# An antibody Fv against a ParB/Sulfiredoxin domain

The starting design was an antibody Fv facing a ParB/Sulfiredoxin domain-containing protein from Gammaproteobacteria. All structures and binding effects here were computed predictions, not laboratory measurements.

Target: MLCAKPITLVDIDAIRPNEEVYAEQVDWLVNKIADEKIWRIPLTLDKDSLSIMDGHHRRTAALRLRLKRIPCLLLDYHEVDFISTHPSMQVTPLLVREFSLQGRLFPPKSTRHVFYGPLPTCNISLSLLRG

Starting design: VH: EVQLVESGGGLVQPGRSLRLSCAASGFTLSHYAQHWVRQAPGKGLEWVSGIFGIRRITGYADSVKGRFTISRDNAKNSLYLQMNSLRAEDTALYYCAKFDLGYSEDYRPNVVWGQGTMVTVSS VL: DIQMTQSPSSVSASVGDRVTITCRATQGSSYWLAWYQQKPGKAPKLLIYAADDLASGVPSRFSGSGSGTDFTLTISSLQPEDFATYYCQQHGNVPLTFGGGTKVEIK

The two are predicted to dock like this:
Amino acid sequence: MLCAKPITLVDIDAIRPNEEVYAEQVDWLVNKIADEKIWRIPLTLDKDSLSIMDGHHRRTAALRLRLKRIPCLLLDYHEVDFISTHPSMQVTPLLVREFSLQGRLFPPKSTRHVFYGPLPTCNISLSLLRG
Amino acid sequence: EVQLVESGGGLVQPGRSLRLSCAASGFTLSHYAQHWVRQAPGKGLEWVSGIFGIRRITGYADSVKGRFTISRDNAKNSLYLQMNSLRAEDTALYYCAKFDLGYSEDYRPNVVWGQGTMVTVSS
Amino acid sequence: DIQMTQSPSSVSASVGDRVTITCRATQGSSYWLAWYQQKPGKAPKLLIYAADDLASGVPSRFSGSGSGTDFTLTISSLQPEDFATYYCQQHGNVPLTFGGGTKVEIK
């Protein structure tokens, strides 16, 4: 159950993106998170590589908010269904990990990760994430 | 354009069966969660059943468990509800809907409802 | 199973009034609470998701609040088009459940 998994505060510099983001969506998230003053839902990361499964826009928003850490769930790809949504190529979890480790980015919305259960809420104060 | 169109409703006698269909366009059903939600005349909304993701994980309300079966045909991009052993209390407008259990905050949700198809169970 | 108790069951109000609708979940508190608006003969329309996030295209006079078991929908200044029935829904736990509805009538 996703709700039973521990939430880990991960240094933002250790989190490895693999997709580009939409600037307008990042702007919206920056304003939303700053207004709420809490981090509500953890990012999901591959536990081995710290590659993002879900949360590319929120990681970028966290950089703009000058956060040092982000609440994350660390998952195994065996726990997640993966869908390639890239327009012209078949993306795989291995390729996601490879791009993340190389600092390379797919276009936005190249992947979809399906979690069979609601993501837990954490409601962590942004002040704890800055220092 | 994302659309859901229900069909297959009608008048049936108690104890009989009916199969509802929901044709989806503008998105791939297997990538998302889908649900049947019903509303008896003059009453509130009641979740009936859901089918989730590639693995086709299903859930049912207690009131329909054992009698109704949700299914999906990915080739036809269509959702179905097989309703067996129908009872008068199953009389309702049945909606097909697309919404996820928990939402990622990276994107605003895309929630879509059909227009509904009426099922009337009476003798 | 999580049951949703919604109150009031109806409210009669004038244009410009502030309207507050509450929704209480039983055990197994859920942050994943949505608010829907439904007009006669129409499918439900999502207003609020995740307790307090406005859906796309929803006017700012609508707001949601709460967490755990107690949730509130507020319409800050009621408009004529807001005459409708409102439902809360938890969507974090199967079976998914709706509140009983609140009918908002224009006085």

Numbering runs sequentially along each chain. Heavy-chain CDR-H3 lay against the target's D54 to R58 and reached the helix carrying W28 and K32. CDR-H1 and CDR-H2 covered the target's D81, I83, R112 and Y116, while the light chain met its R40, I41 and the loop around P118.

## The heavy-chain loops

The first substitution was H to N at heavy-chain position 31, in CDR-H1. The histidine had rested on the target's I83, its backbone hydrogen-bonded to R112. By the score, the variant was far inferior. Asparagine still touched I83 but lost the hydrogen bond, suggesting that the ring helped position the backbone.

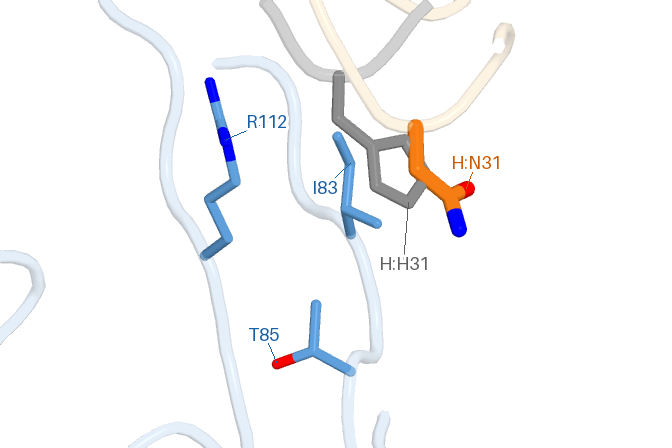
H to N at heavy-chain 31, with the old side chain gray, the new one orange and the target's I83, T85 and R112 blue. Throughout, dashed lines are the polar contacts of just the one model drawn; the discussion ignores those that don't recur across predictions.

In CDR-H3, D to N at heavy-chain position 106 altered a residue that hydrogen-bonded to the target's H56 to R58 backbone and H57 side chain, and formed a salt bridge with R58. This variant was inferior. Asparagine kept only a hydrogen bond to H57, and heavy-chain E105 lost its salt bridges. A cradle of backbone NH groups beside an arginine probably needed a carboxylate.

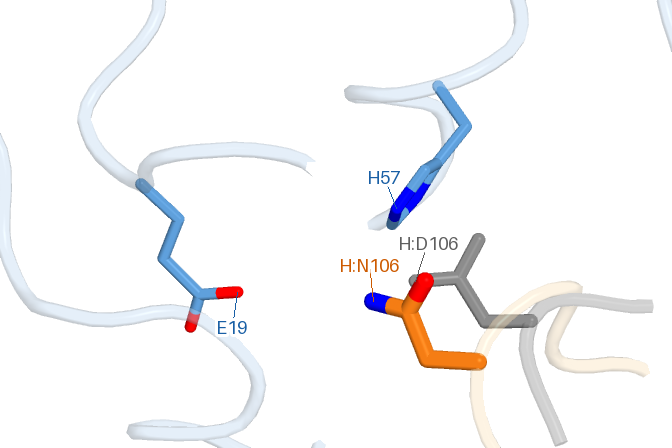
D to N at heavy-chain 106 near the target's E19 and H57, with the old binder laid onto the new pose.

S to G at heavy-chain position 104 removed a hydroxyl that had hydrogen-bonded to the target's D54. The score judged it inferior. Glycine only grazed D54, R58 and L119, and light-chain Y31 let go of the target's R40. The missing bond and a looser loop may both have contributed.

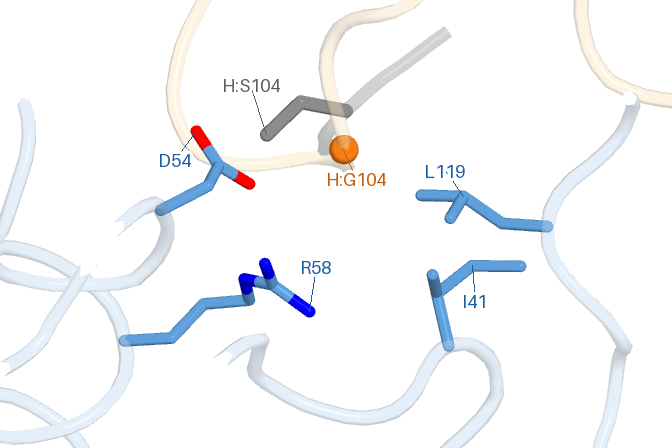
S to G at heavy-chain 104, with the target's I41, D54, R58 and L119.

Next came Y to I at heavy-chain position 107, where the ring had leaned on the target's H57 and K109. The score was essentially unchanged, and tyrosine stayed. Isoleucine touched only H57, so the K109 contact seemed dispensable.

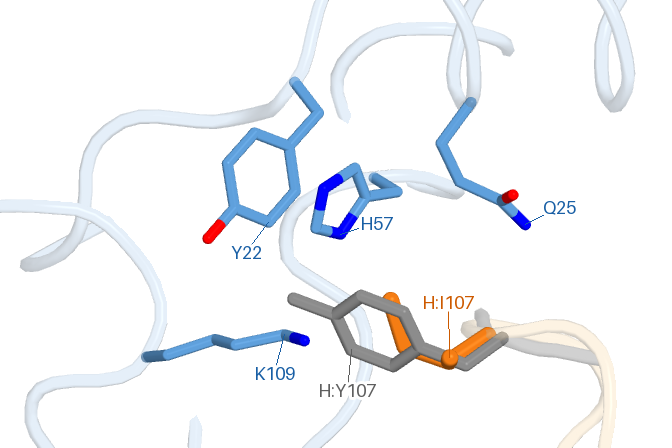
Y to I at heavy-chain 107, with the target's Y22, Q25, H57 and K109.

## CDR-L3 and the heavy-chain contacts

G to Y at light-chain position 92, in CDR-L3, replaced a residue that scarcely reached the target's P118. The variant was superior by the score and became the best design so far. Tyrosine packed against P118, and light-chain S30 and W32 gained contacts with the target's T121, although light-chain Y31 lost its hydrogen bond to R40. Aromatic rings sit well on proline, which likely helped seat this edge.

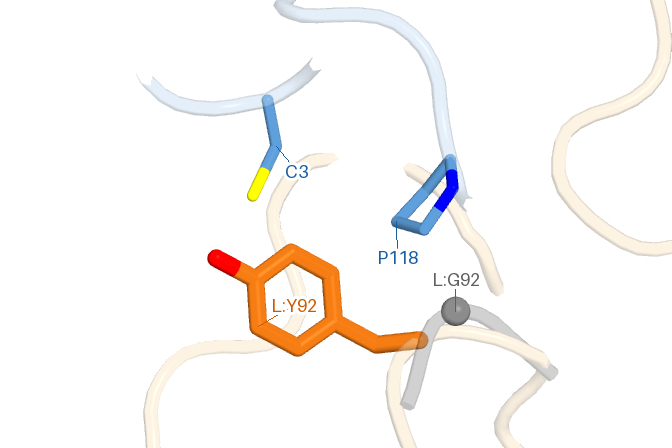
G to Y at light-chain 92, with the target's C3 and P118.

H to N at heavy-chain position 31 was then tried on this background, where histidine still met the target's I83 and R112. It scored as far inferior. No reliable binding pose emerged, so the new light-chain contact apparently could not compensate for losing histidine.

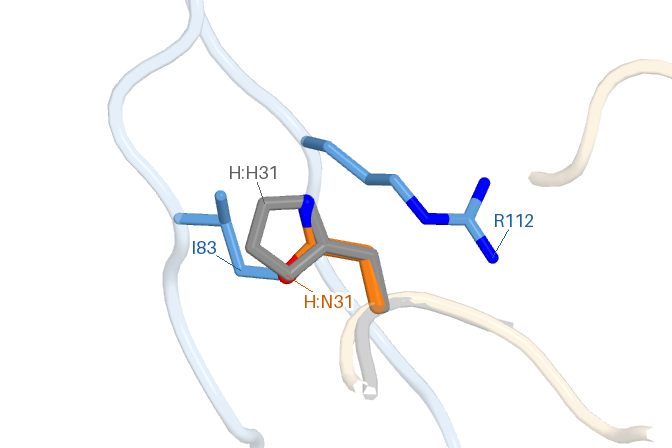
H to N at heavy-chain 31, laid onto the earlier design's pose, with the target's I83 and R112.

E to D at heavy-chain position 105 shortened a side chain that touched the target's I41 and formed salt bridges with K32 and R40, near the like-charged E36. The result was inferior by the score. Aspartate kept I41 but paired with R58 instead, suggesting that reaching K32 and R40 took glutamate's extra methylene.

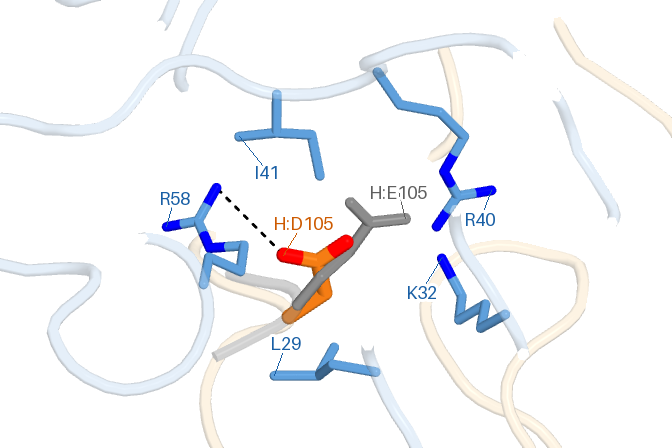
E to D at heavy-chain 105, with the target's L29, K32, R40, I41 and R58.

## The light-chain edge and CDR-H2

In CDR-L2, D to N at light-chain position 52 neutralized a residue that had paired with the target's R40 while lying close to E36. The score rated this variant superior, and it was carried forward with light-chain Y92. Asparagine held R40 through a hydrogen bond. Relief from E36's repulsion probably outweighed the lost salt bridge, especially as heavy-chain E105 and light-chain D53 already offered R40 negative charge.

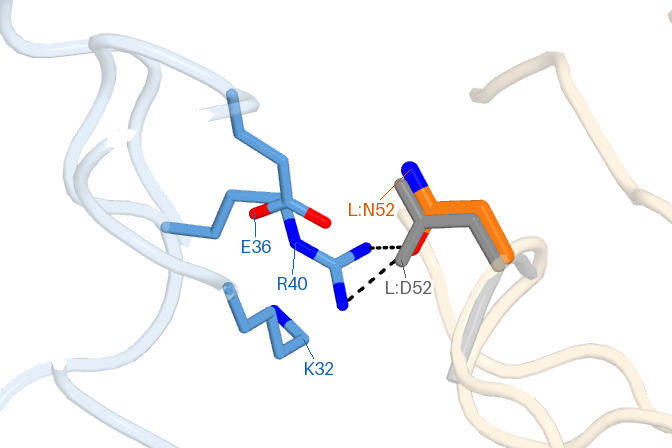
D to N at light-chain 52, with the target's K32, E36 and R40.

S to Q at light-chain position 30 lengthened a CDR-L1 residue hydrogen-bonded to the target's T121. The variant scored about level with the best design so far and was not kept. Glutamine packed on T121 and bonded to both its side chain and backbone, so the added contacts did not explain the flat result.

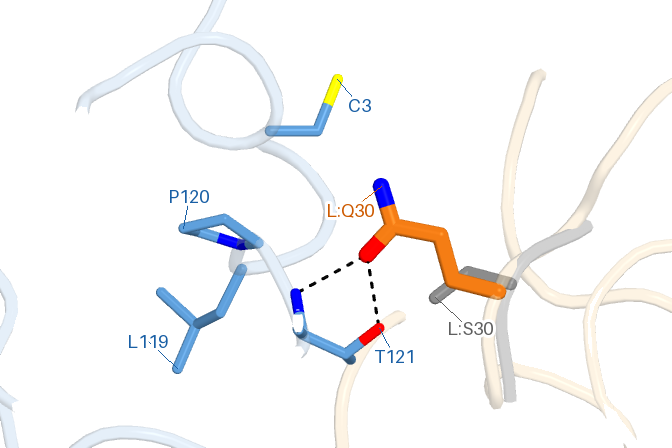
S to Q at light-chain 30, with the target's C3, L119, P120 and T121.

In CDR-H2, the substitution was I to G at heavy-chain position 54. Isoleucine had lain against the target's I83, with its backbone bonded to Y116. The variant came out inferior. Glycine merely brushed D81 and I83, and heavy-chain R55 lost its salt bridge to the target's D81. The branched side chain likely both covered I83 and steadied the loop.

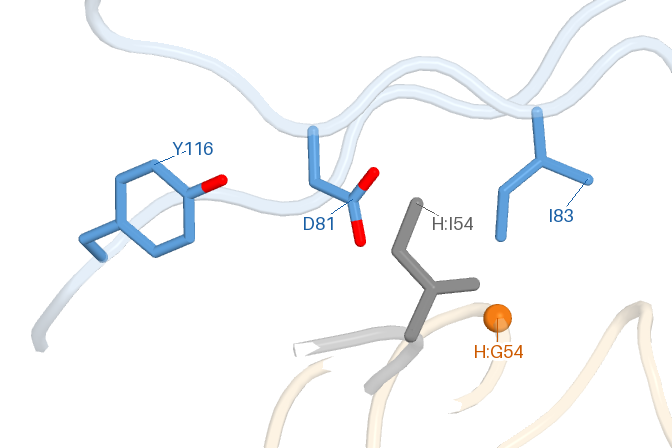
I to G at heavy-chain 54, with the target's D81, I83 and Y116.

Y to E at light-chain position 92 exchanged the ring on the target's P118 for an acid. By the score this was inferior, and tyrosine remained. Glutamate still packed on P118, but light-chain S30 lost its bond to the target's T121. A flexible, charged side chain was presumably a poorer partner for proline.

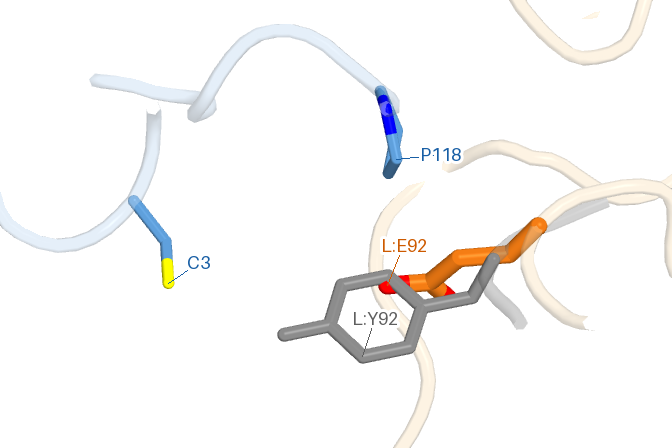
Y to E at light-chain 92, with the target's C3 and P118.

## Around the target's W28 helix

Y to L at heavy-chain position 107 replaced a tyrosine that by now touched the target's Y22 as well as H57 and K109. The score hardly moved, and the substitution was not retained. Leucine kept all these contacts. Together with the isoleucine result, this suggested that nonpolar bulk sufficed here.

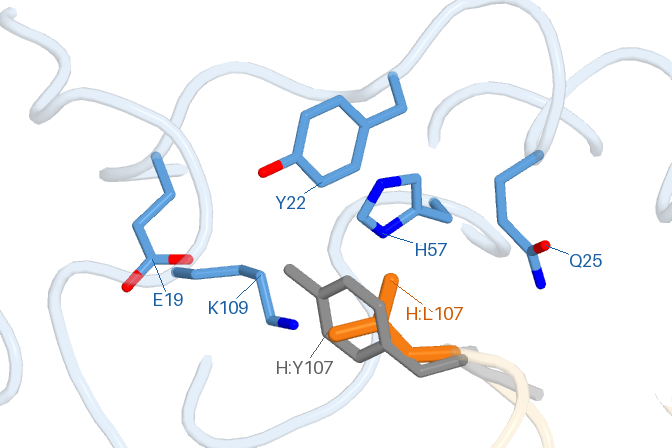
Y to L at heavy-chain 107, with the target's E19, Y22, Q25, H57 and K109.

D to N at light-chain position 53 changed an aspartate that formed salt bridges with the target's K32 and R40, close to E36. Neither superior nor inferior by the score, it was set aside. Asparagine hydrogen-bonded to K32 and packed on W28 and K32. Those contacts and reduced repulsion may have just offset the lost salt bridges.

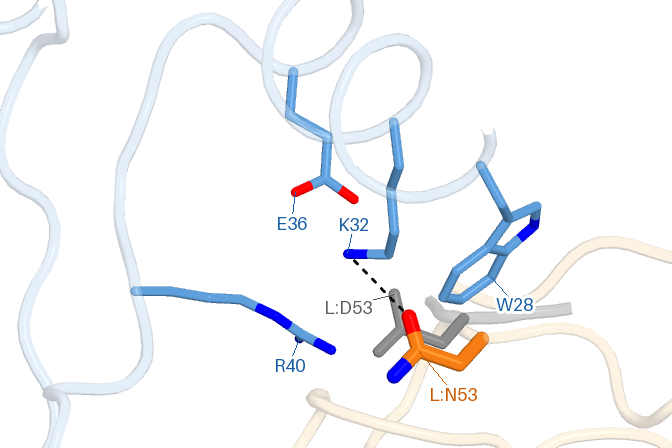
D to N at light-chain 53, with the target's W28, K32, E36 and R40.

R to I at heavy-chain position 108 replaced an arginine lying against the target's W28. This variant ranked as inferior. Isoleucine lost W28 and only skimmed Q25, probably because it lacked arginine's reach and its capacity for a cation–π interaction.

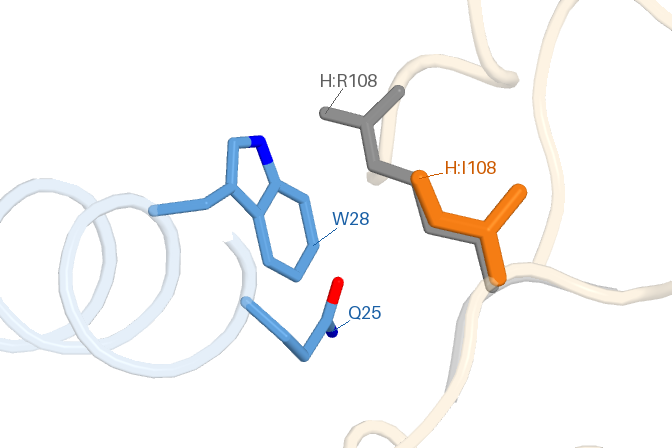
R to I at heavy-chain 108, with the target's Q25 and W28.

## CDR-H1 and CDR-L2

H to D at heavy-chain position 31 put an acid where histidine had contacted the target's I83 and R112. The score placed it far below the best design so far, and the model found no dependable pose. Even with R112 nearby, aspartate fared as asparagine had, pointing to a need for histidine's size or shape.

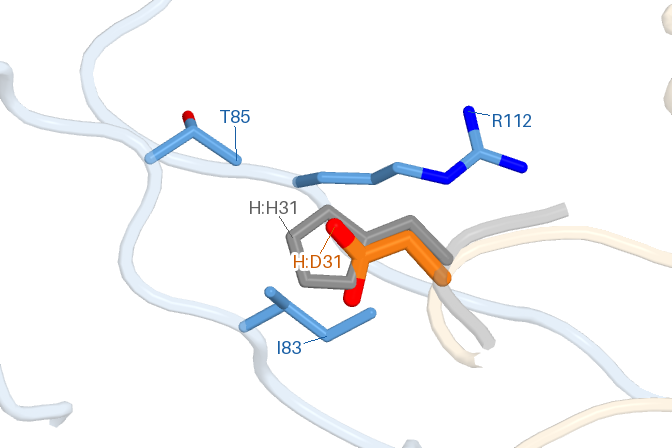
H to D at heavy-chain 31, laid onto the earlier design's pose, with the target's I83, T85 and R112.

A to V at light-chain position 51 enlarged a residue that had only faint contact with the target's R40. The variant was far inferior by the score. Valine made no consistent target contact, and light-chain S30 and Y31 lost hydrogen bonds to the target's T121 and N123. Its branching may have distorted the tight CDR-L2 turn and displaced neighboring CDR-L1.

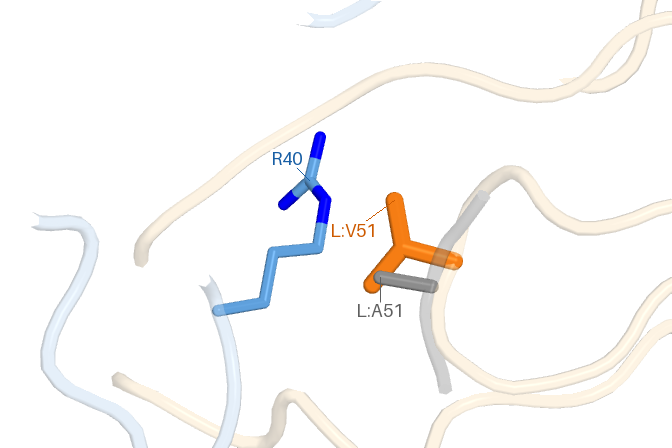
A to V at light-chain 51, with the target's R40.

## The whole interface

The best design overall carried two light-chain substitutions, G to Y at position 92 and D to N at position 52. It was far superior to the start by the score, with a confidently predicted interface.

Final design: VH: EVQLVESGGGLVQPGRSLRLSCAASGFTLSHYAQHWVRQAPGKGLEWVSGIFGIRRITGYADSVKGRFTISRDNAKNSLYLQMNSLRAEDTALYYCAKFDLGYSEDYRPNVVWGQGTMVTVSS VL: DIQMTQSPSSVSASVGDRVTITCRATQGSSYWLAWYQQKPGKAPKLLIYAANDLASGVPSRFSGSGSGTDFTLTISSLQPEDFATYYCQQHYNVPLTFGGGTKVEIK

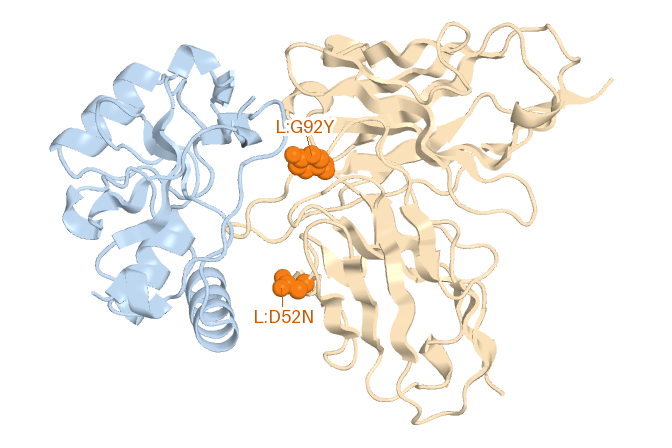
The final complex, with the target pale blue, the binder pale orange and the side chains that differ from the start as orange spheres.

On the heavy chain, the predictions favored histidine at 31 and a hydrophobic side chain at 54 over the target's I83. In CDR-H3 they favored a hydroxyl at 104 for the target's D54, glutamate at 105 for K32 and R40, aspartate at 106 for the H56 to R58 cradle, and arginine at 108 against W28. Heavy-chain 107 accepted tyrosine, isoleucine or leucine.

On the light chain, they favored an aromatic ring at 92 on the target's P118, a neutral amide at 52 near E36 and R40, and a small residue at 51. Light-chain 30 and 53 tolerated the polar alternatives tried.

For predicted binding, the changes to avoid were asparagine or aspartate at heavy-chain 31 and valine at light-chain 51 above all. Next came shortening heavy-chain 105, neutralizing 106, trimming 54 or 104 to glycine, isoleucine at 108, and an acid at light-chain 92.